# Editing a minibinder against an AbiEii/AbiGii family protein

The target is a nucleotidyl transferase AbiEii/AbiGii toxin family protein from Kouleothrix sp.

Target sequence: MSIPLAATMCVPQPLLAVVRLITDQLRGTPITWAVTGSCALLLQGIPVAVHDIDLRTTATDAYALEALFHGYQKRAVAFARTDRVQSHFGALEINRMQVEIIGDIATSAP

Starting binder sequence: QRLSYDDTVWFVPEDPSAGTQTLYAVLEDENGRQVTLRLTGPRSMSFDELFRAMRRLVRRFRRRARRR

The predicted pose of the binder on its target:
């Protein structure tokens, strides 16, 4: 089943270019990853505003992503906890787009 | 060893209350047409397991597409 043409035409080219760059670099690696958040909704055809790209991964592969994309590093991957969520969190900047690395996201323990 | 640039995997829960999670993979054939593969599993399944299952599905799909 093909992606509908209308959904493809709704994705801004700068966003798609960054998603494609990430995909090309990760192809063939053993890294577990997927786009999530508003970008995933937009790629599925839901017309939402997208300001950054969220990459869901594992705790281990968050650091592998950081290493592979070290030239784009904006924030080093480290364990981060808020009142609601915890993850191994970092950020890249690729072509002026923020890309968040979110490893092993879970609800925070009380 | 021809790679598709549209081999993008993304994760979208269909319904947070439904107890499932879904991965999508977008593949491009030799004519530039895009195909989306969908894999749904329980939310209790680890993300790593779901991702690996999607990769197996992508490989199986690509083998069949080459035979056509």
């Amino acid at each position: 089943m093909s992606i509908p043409l209308a959904a493809t035409m709704c994705v801004p080219q700068p966003l798609l270019a960054v998603v494609r760059l990430i995909t090309d670099q990760l192809r063939g690696t053993p890294i577990t990853w997927a786009v999530t958040g508003s970008c995933a909704l937009l790629l599925q055809g839901i017309p939402v505003a997208v300001h950054d790209i969220d990459l869901r991964t594992t705790a281990t592969d968050a650091y592998a992503l950081e290493a592979l994309f070290h030239g784009y590093q904006k924030r080093a991957v480290a364990f981060a906890r808020t009142d609601r969520v915890q993850s191994h969190f970092g950020a890249l900047e690729i072509n002026r787009m923020q890309v968040e690395i979110i490893g092993d996201i879970a609800t925070s323990a009380p | 060893q021809r790679l598709s640039y549209d081999d993008t995997v993304w994760f979208v829960p269909e319904d947070p209350s439904a107890g499932t999670q879904t991965l999508y993979a977008v593949l491009e054939d030799e004519n530039g047409r895009q195909v989306t593969l969908r894999l749904t599993g329980p939310r209790s399944m680890s993300f790593d397991e779901l991702f690996r299952a999607m990769r197996r599905l992508v490989r199986r799909f690509r083998r069949r597409a080459r035979r056509r």

All structures and binding effects described here are computed predictions, not measurements.

## 1. Ser4Ala, Phe11Ile, Phe47Lys

The starting binder is the first baseline. Its loop residue Ser4 has no steady target contact, while Phe11, in the first strand, makes backbone hydrogen bonds to target Val35 and Thr36. Phe47, in the binder's helix, rests against target Thr32, Ala34, Arg56 and Thr57.

Predicted binding is far weaker, and the variant cannot be placed reliably on the target. Lysine may be a poor substitute for an aromatic ring beside the target's positive Arg56, though the other edits could contribute.

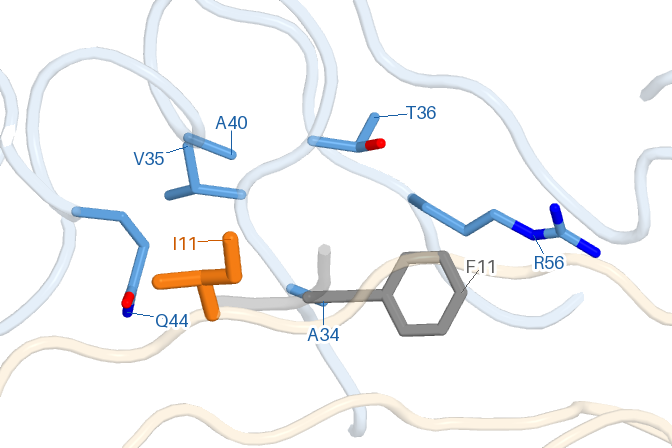
Phe11Ile, with the old side chain gray, the new one orange, and target residues including Val35 and Thr36 blue. These views use one predicted model apiece and draw its polar contacts as dashes; the description keeps to bonds found in a majority of the models.

## 2. Asp7Ser, Leu23Gln, Phe47Tyr

Binder Asp7, in a loop, forms a salt bridge with target Arg27. Leu23, in the second strand, grazes target Ala34, part of the patch under binder Phe47.

The combination is predicted to be very damaging, with no dependable bound structure. Tyrosine adds only a hydroxyl, but a snug site may have no room for it. The two accompanying edits leave the cause open.

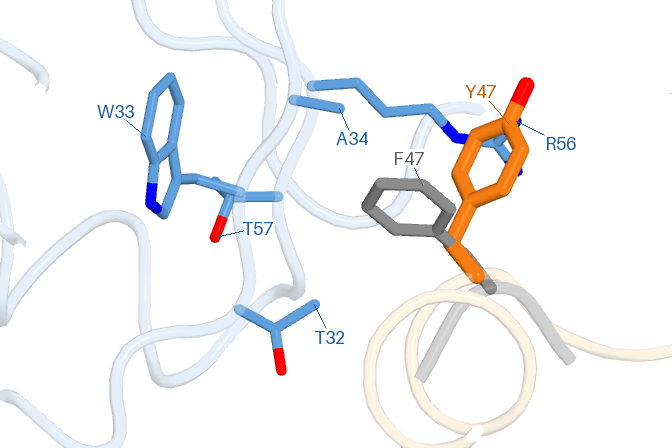
Phe47Tyr laid onto the baseline's pose, near target Thr32, Ala34, Arg56 and Thr57.

## 3. Leu23Thr, Arg33Tyr, Phe51Tyr

In the binder's helix, Phe51 lies against target Thr32 and Trp33. Binder Leu23 just reaches target Ala34, and Arg33, in the binder's third strand, has no lasting contact.

This variant is much less likely to bind, by the model, and its placement is uncertain. Making two hydrophobic positions more polar may disturb the interface or the binder's own packing.

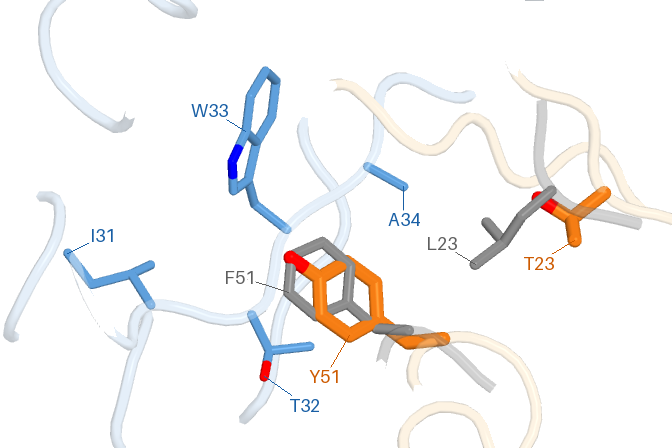
Phe51Tyr and Leu23Thr beside target Ile31, Thr32, Trp33 and Ala34.

## 4. Asp6Met, Val9Gln, Gln21Lys

Binder Val9, in the first strand, pairs its backbone with target Val35. Binder Asp6, in a loop, and Gln21, in the second strand, only brush target Arg27 and Arg56, respectively.

Predicted binding falls sharply, and no reliable complex emerges. Glutamine favors strands less than valine does, and lysine brings positive charge toward target Arg56. Either could matter.

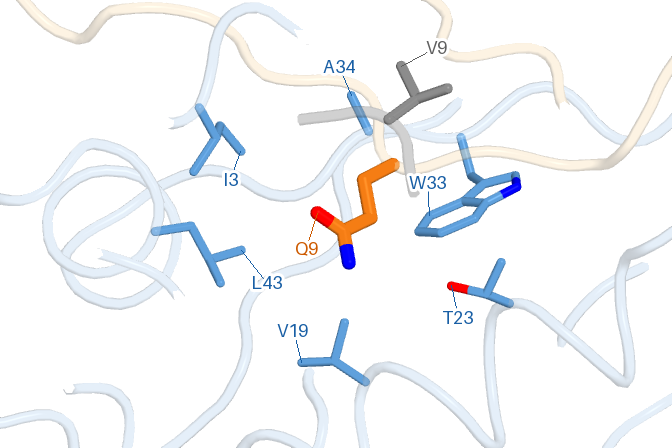
Val9Gln with target residues including Val19, Thr23, Trp33 and Ala34.

## 5. Val9Leu, Asp48Asn, Phe51Tyr

The binder's helix uses Asp48 to hydrogen-bond with target Thr32, and Phe51 to cover target Thr32 and Trp33. Binder Val9 supplies a backbone bond to target Val35.

Predicted binding is weaker, so the baseline stays. Leu9 keeps the backbone bond and meets target Ala34, while Asn48 keeps its hydrogen bond and meets target Thr58. Tyr51 retains the ring's contacts and bonds to the backbone of target Ile31. These contacts do not explain the decline, a reminder that added contacts need not improve a design.

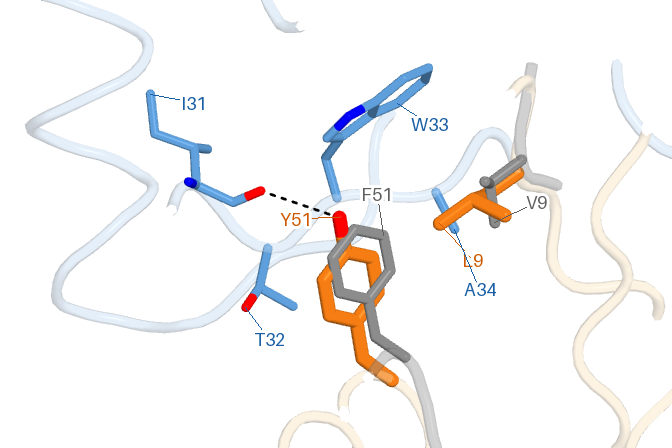
Val9Leu and Phe51Tyr alongside target Ile31 through Ala34.

## 6. Leu23Tyr, Phe51Tyr

Tyrosines replace binder Leu23, at the edge of target Ala34, and binder Phe51, which sits on target Thr32 and Trp33.

The pair is predicted to be severely damaging, leaving no trustworthy bound arrangement. Since variant 5 still docks with Tyr51, the bulkier residue at position 23 may be responsible, alone or in combination.

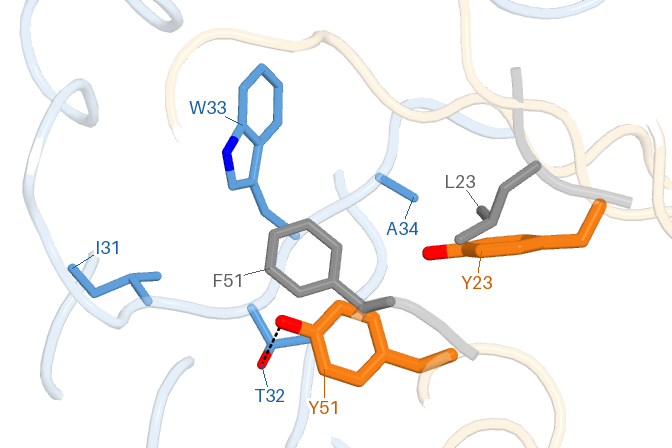
Phe51Tyr and Leu23Tyr near target Thr32, Trp33 and Ala34.

## 7. Tyr24Thr, Val26Ile

Both edits fall in the binder's second strand, where Tyr24 leans on target Gln44 and Val26 has no steady partner on the target.

By the model, the variant is less likely to bind. Thr24 scarcely reaches target Gln44, and Ile26 only skims target Leu43. Binder Arg55 gains a hydrogen bond to the backbone of target Thr29, but this apparently does not offset the loss of tyrosine's broad surface.

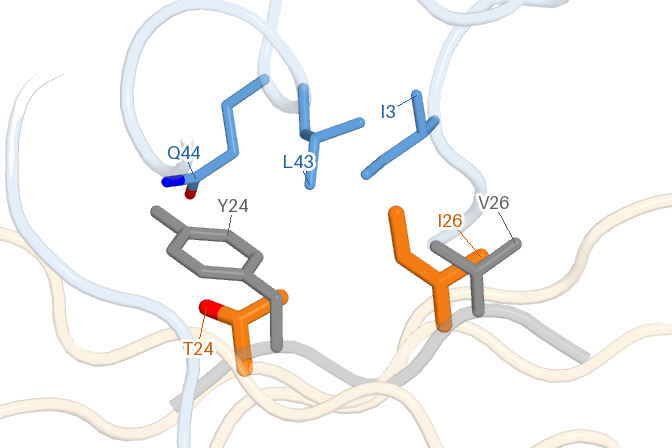
Val26Ile and Tyr24Thr with target Ile3, Leu43 and Gln44.

## 8. Tyr5Lys, Trp10Val, Phe51Gln

Binder Trp10, in the first strand, nestles against target Val35, Ala40 and Leu43, while binder Phe51 covers target Thr32 and Trp33. Tyr5, in a binder loop, makes no regular contact.

Predicted binding is much weaker, without a credible docked structure. Removing aromatic rings from two contact patches at once probably sacrifices too much hydrophobic packing.

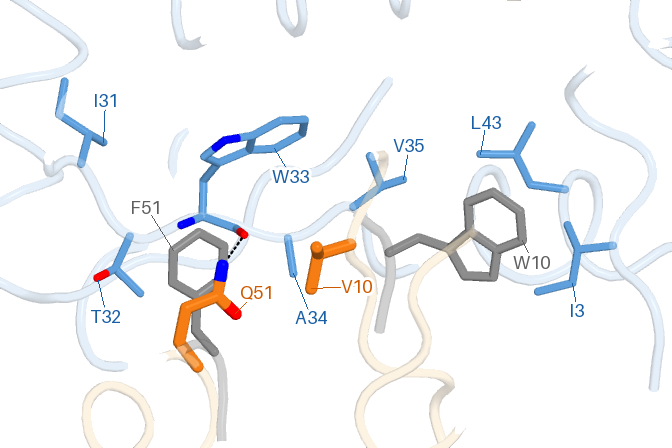
Trp10Val and Phe51Gln with target residues including Thr32, Trp33, Val35 and Leu43.

## 9. Gln21Asp, Leu23Phe, Arg55Lys

Binder Gln21, Leu23 and the helix residue Arg55 make only glancing contact with target Arg56, Ala34 and Trp33, respectively.

These edits are predicted to be damaging. Asp21 forms a salt bridge with target Arg56, but Phe23 and Lys55 hold no steady contact, and the binder shifts. Its Glu14 now touches target Gly37 and nears target Asp54, its Asp48 nears target Asp61, and its Phe47 leaves target Ala34. Repulsion within those acidic pairs may outweigh the new bridge.

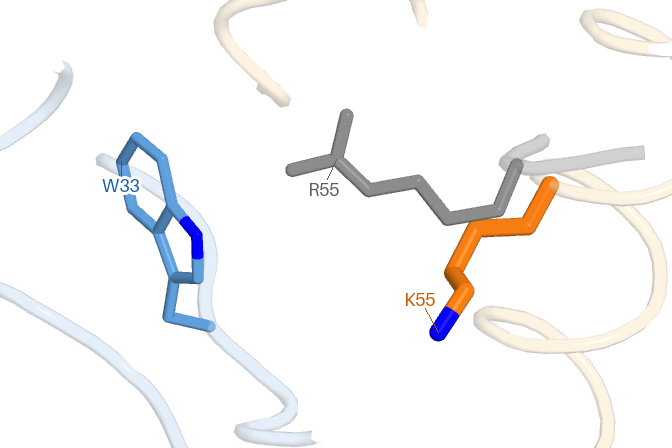
Arg55Lys beside target Trp33.

## 10. Asp6Asn, Phe47Ile

Binder Asp6 lightly touches target Arg27, whereas binder Phe47 spans target Thr32, Ala34, Arg56 and Thr57.

The model finds binding far less likely and settles on no clear placement. Isoleucine is still hydrophobic and the loop edit is mild, which suggests that this site needs the flat shape or reach of phenylalanine.

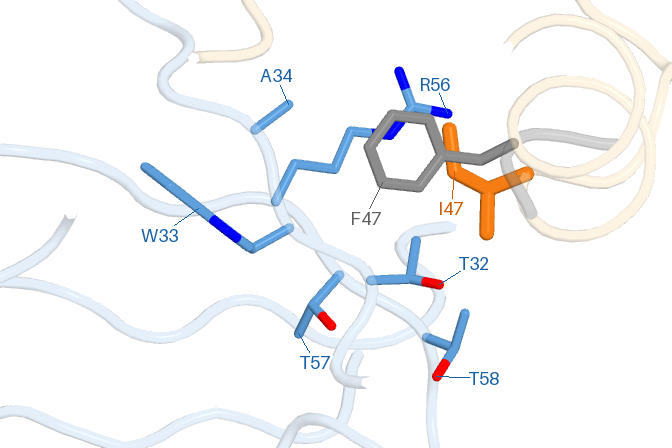
Phe47Ile among target residues including Thr32, Ala34, Arg56 and Thr57.

## 11. Val35Ile, Phe47Tyr, Asp48Gln

The binder's own Val35, in its third strand, has no persistent target contact. Its Phe47 and Asp48 both engage target Thr32, through packing and a hydrogen bond, respectively.

Predicted binding drops steeply, and the complex is too uncertain to inspect. Tyr47 is the edit shared with variant 2, strengthening the suspicion that its hydroxyl fits poorly, although neither variant isolates it.

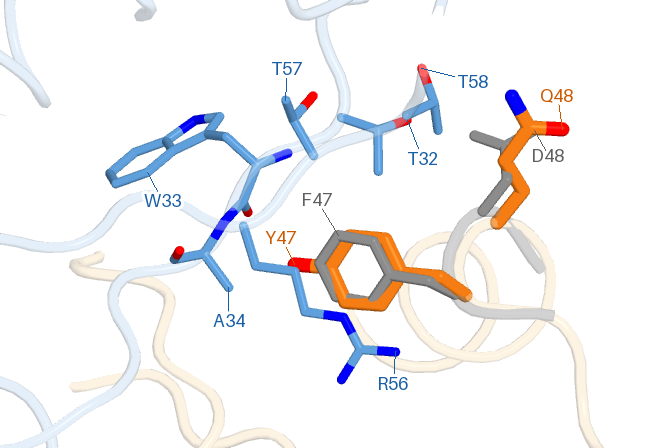
Phe47Tyr and Asp48Gln near target Thr32, Arg56, Thr57 and Thr58.

## 12. Trp10Tyr, Pro13Tyr, Glu14Asp

All three edits lie in the binder's first strand. Trp10 contacts target Val35, Ala40 and Leu43, while Pro13 and Glu14 have no stable hold on the target.

Predicted binding is far stronger, and this variant becomes the baseline. Tyr10 lies against target Trp33 and Ala34 and pairs its backbone with target Val35. Tyr13 contacts target Ala40, Leu41 and Gln44 and hydrogen-bonds to the Ala40 backbone. Asp14 forms a salt bridge with target Arg56, which also gains packing from binder Val12 and a hydrogen bond from binder Gln21. Binder Arg62 no longer sits near the like-charged target Arg27, though that also happens in some poorer variants.

The strand appears to slide by one residue: Tyr10 and Val12 inherit the backbone pairing of Val9 and Phe11, and Phe11 takes over the former Trp10 site. Replacing proline, which lacks a backbone NH and disrupts strands, may help extend the interface, but no single edit can be credited.

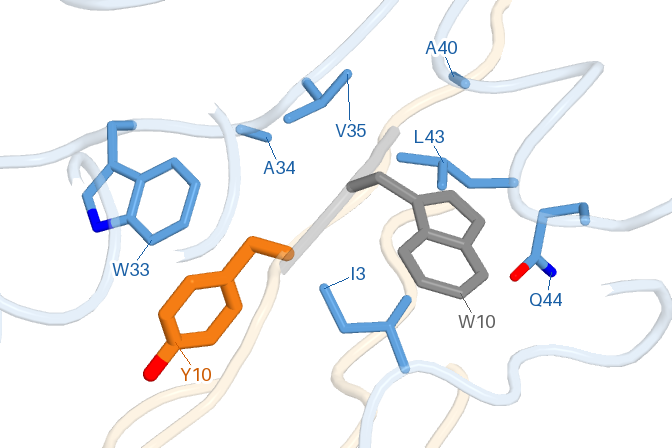
Trp10Tyr with target residues including Trp33, Ala34, Val35, Ala40 and Leu43.

## 13. Val9Ile, Val12Leu, Arg33Glu

In the new baseline, binder Val9 touches target Thr23 and Trp33. Binder Val12 contacts target Ala34 and Arg56 and makes backbone bonds to target Val35 and Thr36. Binder Arg33 has no steady contact.

The edits are predicted to be tolerated, with essentially no change, and are not carried forward. Ile9 keeps the same partners. Leu12 retains the backbone bonds and target Arg56 but loses target Ala34. Binder Phe47 gains target Trp33, while binder Gln21 loses its bond to target Arg56. These small changes may cancel around a preserved strand pairing.

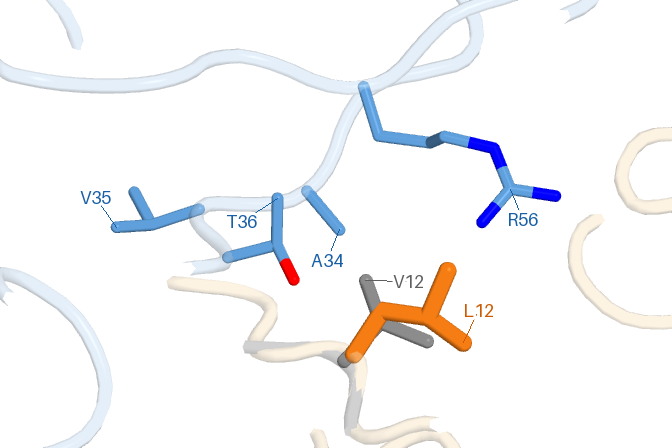
Val12Leu beside target Ala34, Val35, Thr36 and Arg56.

## 14. Phe11Tyr, Leu23Met, Phe47His

Binder Phe11 now sits among target Leu5, Val35, Ala40, Leu43 and Gln44. Binder Leu23 still grazes target Ala34, and Phe47 covers the patch around target Thr32 and Arg56.

This variant is far less likely to bind, by the model, and has no convincing bound position. Both ring edits add polar atoms where phenylalanine packs closely, and burying such atoms without partners could be costly.

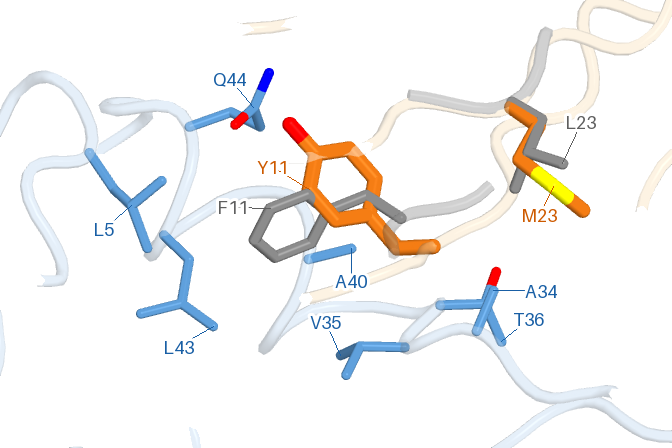
Phe11Tyr and Leu23Met laid onto the baseline's pose, near target Ala34, Val35, Ala40 and Leu43.

## 15. Asp7Ser, Val9Ile

Binder Asp7 lies against target Arg27 and forms a salt bridge with it. Binder Val9 contacts target Thr23 and Trp33.

The pair is predicted to be advantageous, and both edits join the baseline. Ser7 only brushes target Arg27, while Ile9 keeps valine's partners and also reaches target Val35. Isoleucine may fill the site better while keeping a strand-friendly branched shape, and the salt bridge seems dispensable. However, variant 13 includes Ile9 without a net gain, so the accompanying edits probably matter too.

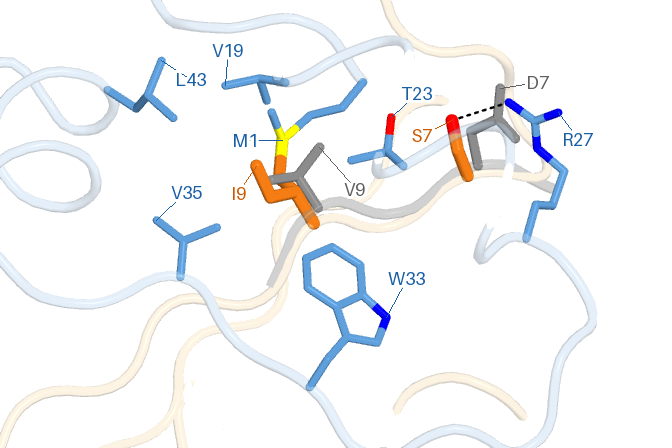
Val9Ile and Asp7Ser with target residues including Thr23, Arg27, Trp33 and Val35.

## 16. Gln1Asp, Ile9Phe, Asp48Glu

Gln1, at the binder's tip, has no lasting target contact. Binder Ile9 sits against target Thr23, Trp33 and Val35, and binder Asp48 bonds to target Thr32 and touches target Thr58.

Predicted binding is weaker, and the edits are dropped. Phe9 trades target Thr23 for Val19 and Leu43, while Glu48 loses the bond to target Thr32. Binder Phe11 and Val12 lose contact with target Leu43 and Arg56, respectively, and binder Tyr13 loses a hydrogen bond to target Gln44. The larger ring may displace the strand, and glutamate may be too long for aspartate's bond.

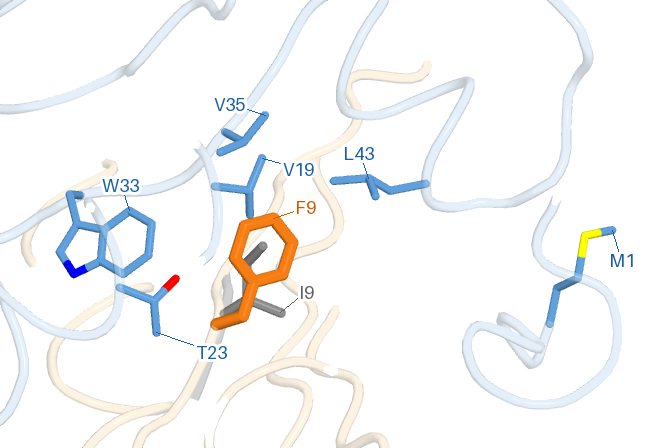
Ile9Phe among target residues including Val19, Thr23, Trp33, Val35 and Leu43.

## The final design and what this target wants

The best design overall is variant 15, carrying Asp7Ser, Val9Ile, Trp10Tyr, Pro13Tyr and Glu14Asp. Its predicted binding is far stronger than the starting binder's, and its interface is modelled with confidence.

Final binder sequence: QRLSYDSTIYFVYDDPSAGTQTLYAVLEDENGRQVTLRLTGPRSMSFDELFRAMRRLVRRFRRRARRR

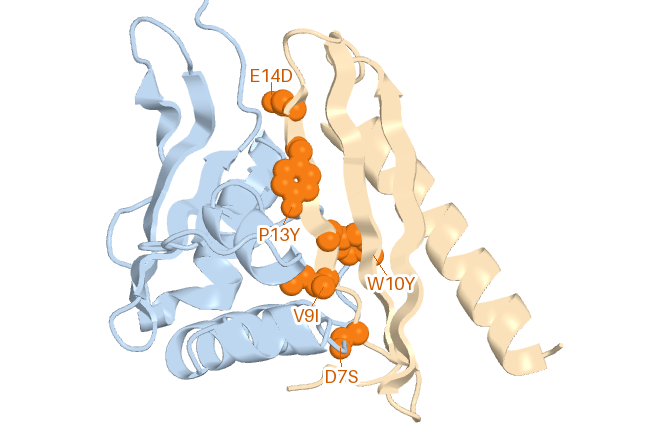
The final complex, with the target pale blue, the binder pale orange, and side chains that differ from the start as orange spheres.

The predictions favor a binder strand paired with target Val35 through the backbones of Tyr10 and Val12. Along it, they favor a medium, branched hydrophobic side chain at position 9 and phenylalanine at 11, against target Val35, Ala40 and Leu43. Tyrosine at 13 offers both packing and hydrogen bonds around target Ala40 and Gln44, and aspartate at 14 complements target Arg56.

On the binder's helix, the favored residues are Phe47 and Phe51, covering the surface around target Thr32, with the short, polar Asp48 bonding to that threonine. Binder Ser4, Gln21 and Arg55 add peripheral hydrogen bonds to target Arg27, Arg56 and the Thr29 backbone, respectively.

The predictions argue most consistently against replacing Phe47: every such variant fares far worse, although each carries other edits. With the same caveat, they disfavor changing binder Leu23, making Phe11 or Phe51 more polar, shrinking Tyr24, putting a bulky ring at position 9, and bringing like charges together across the interface.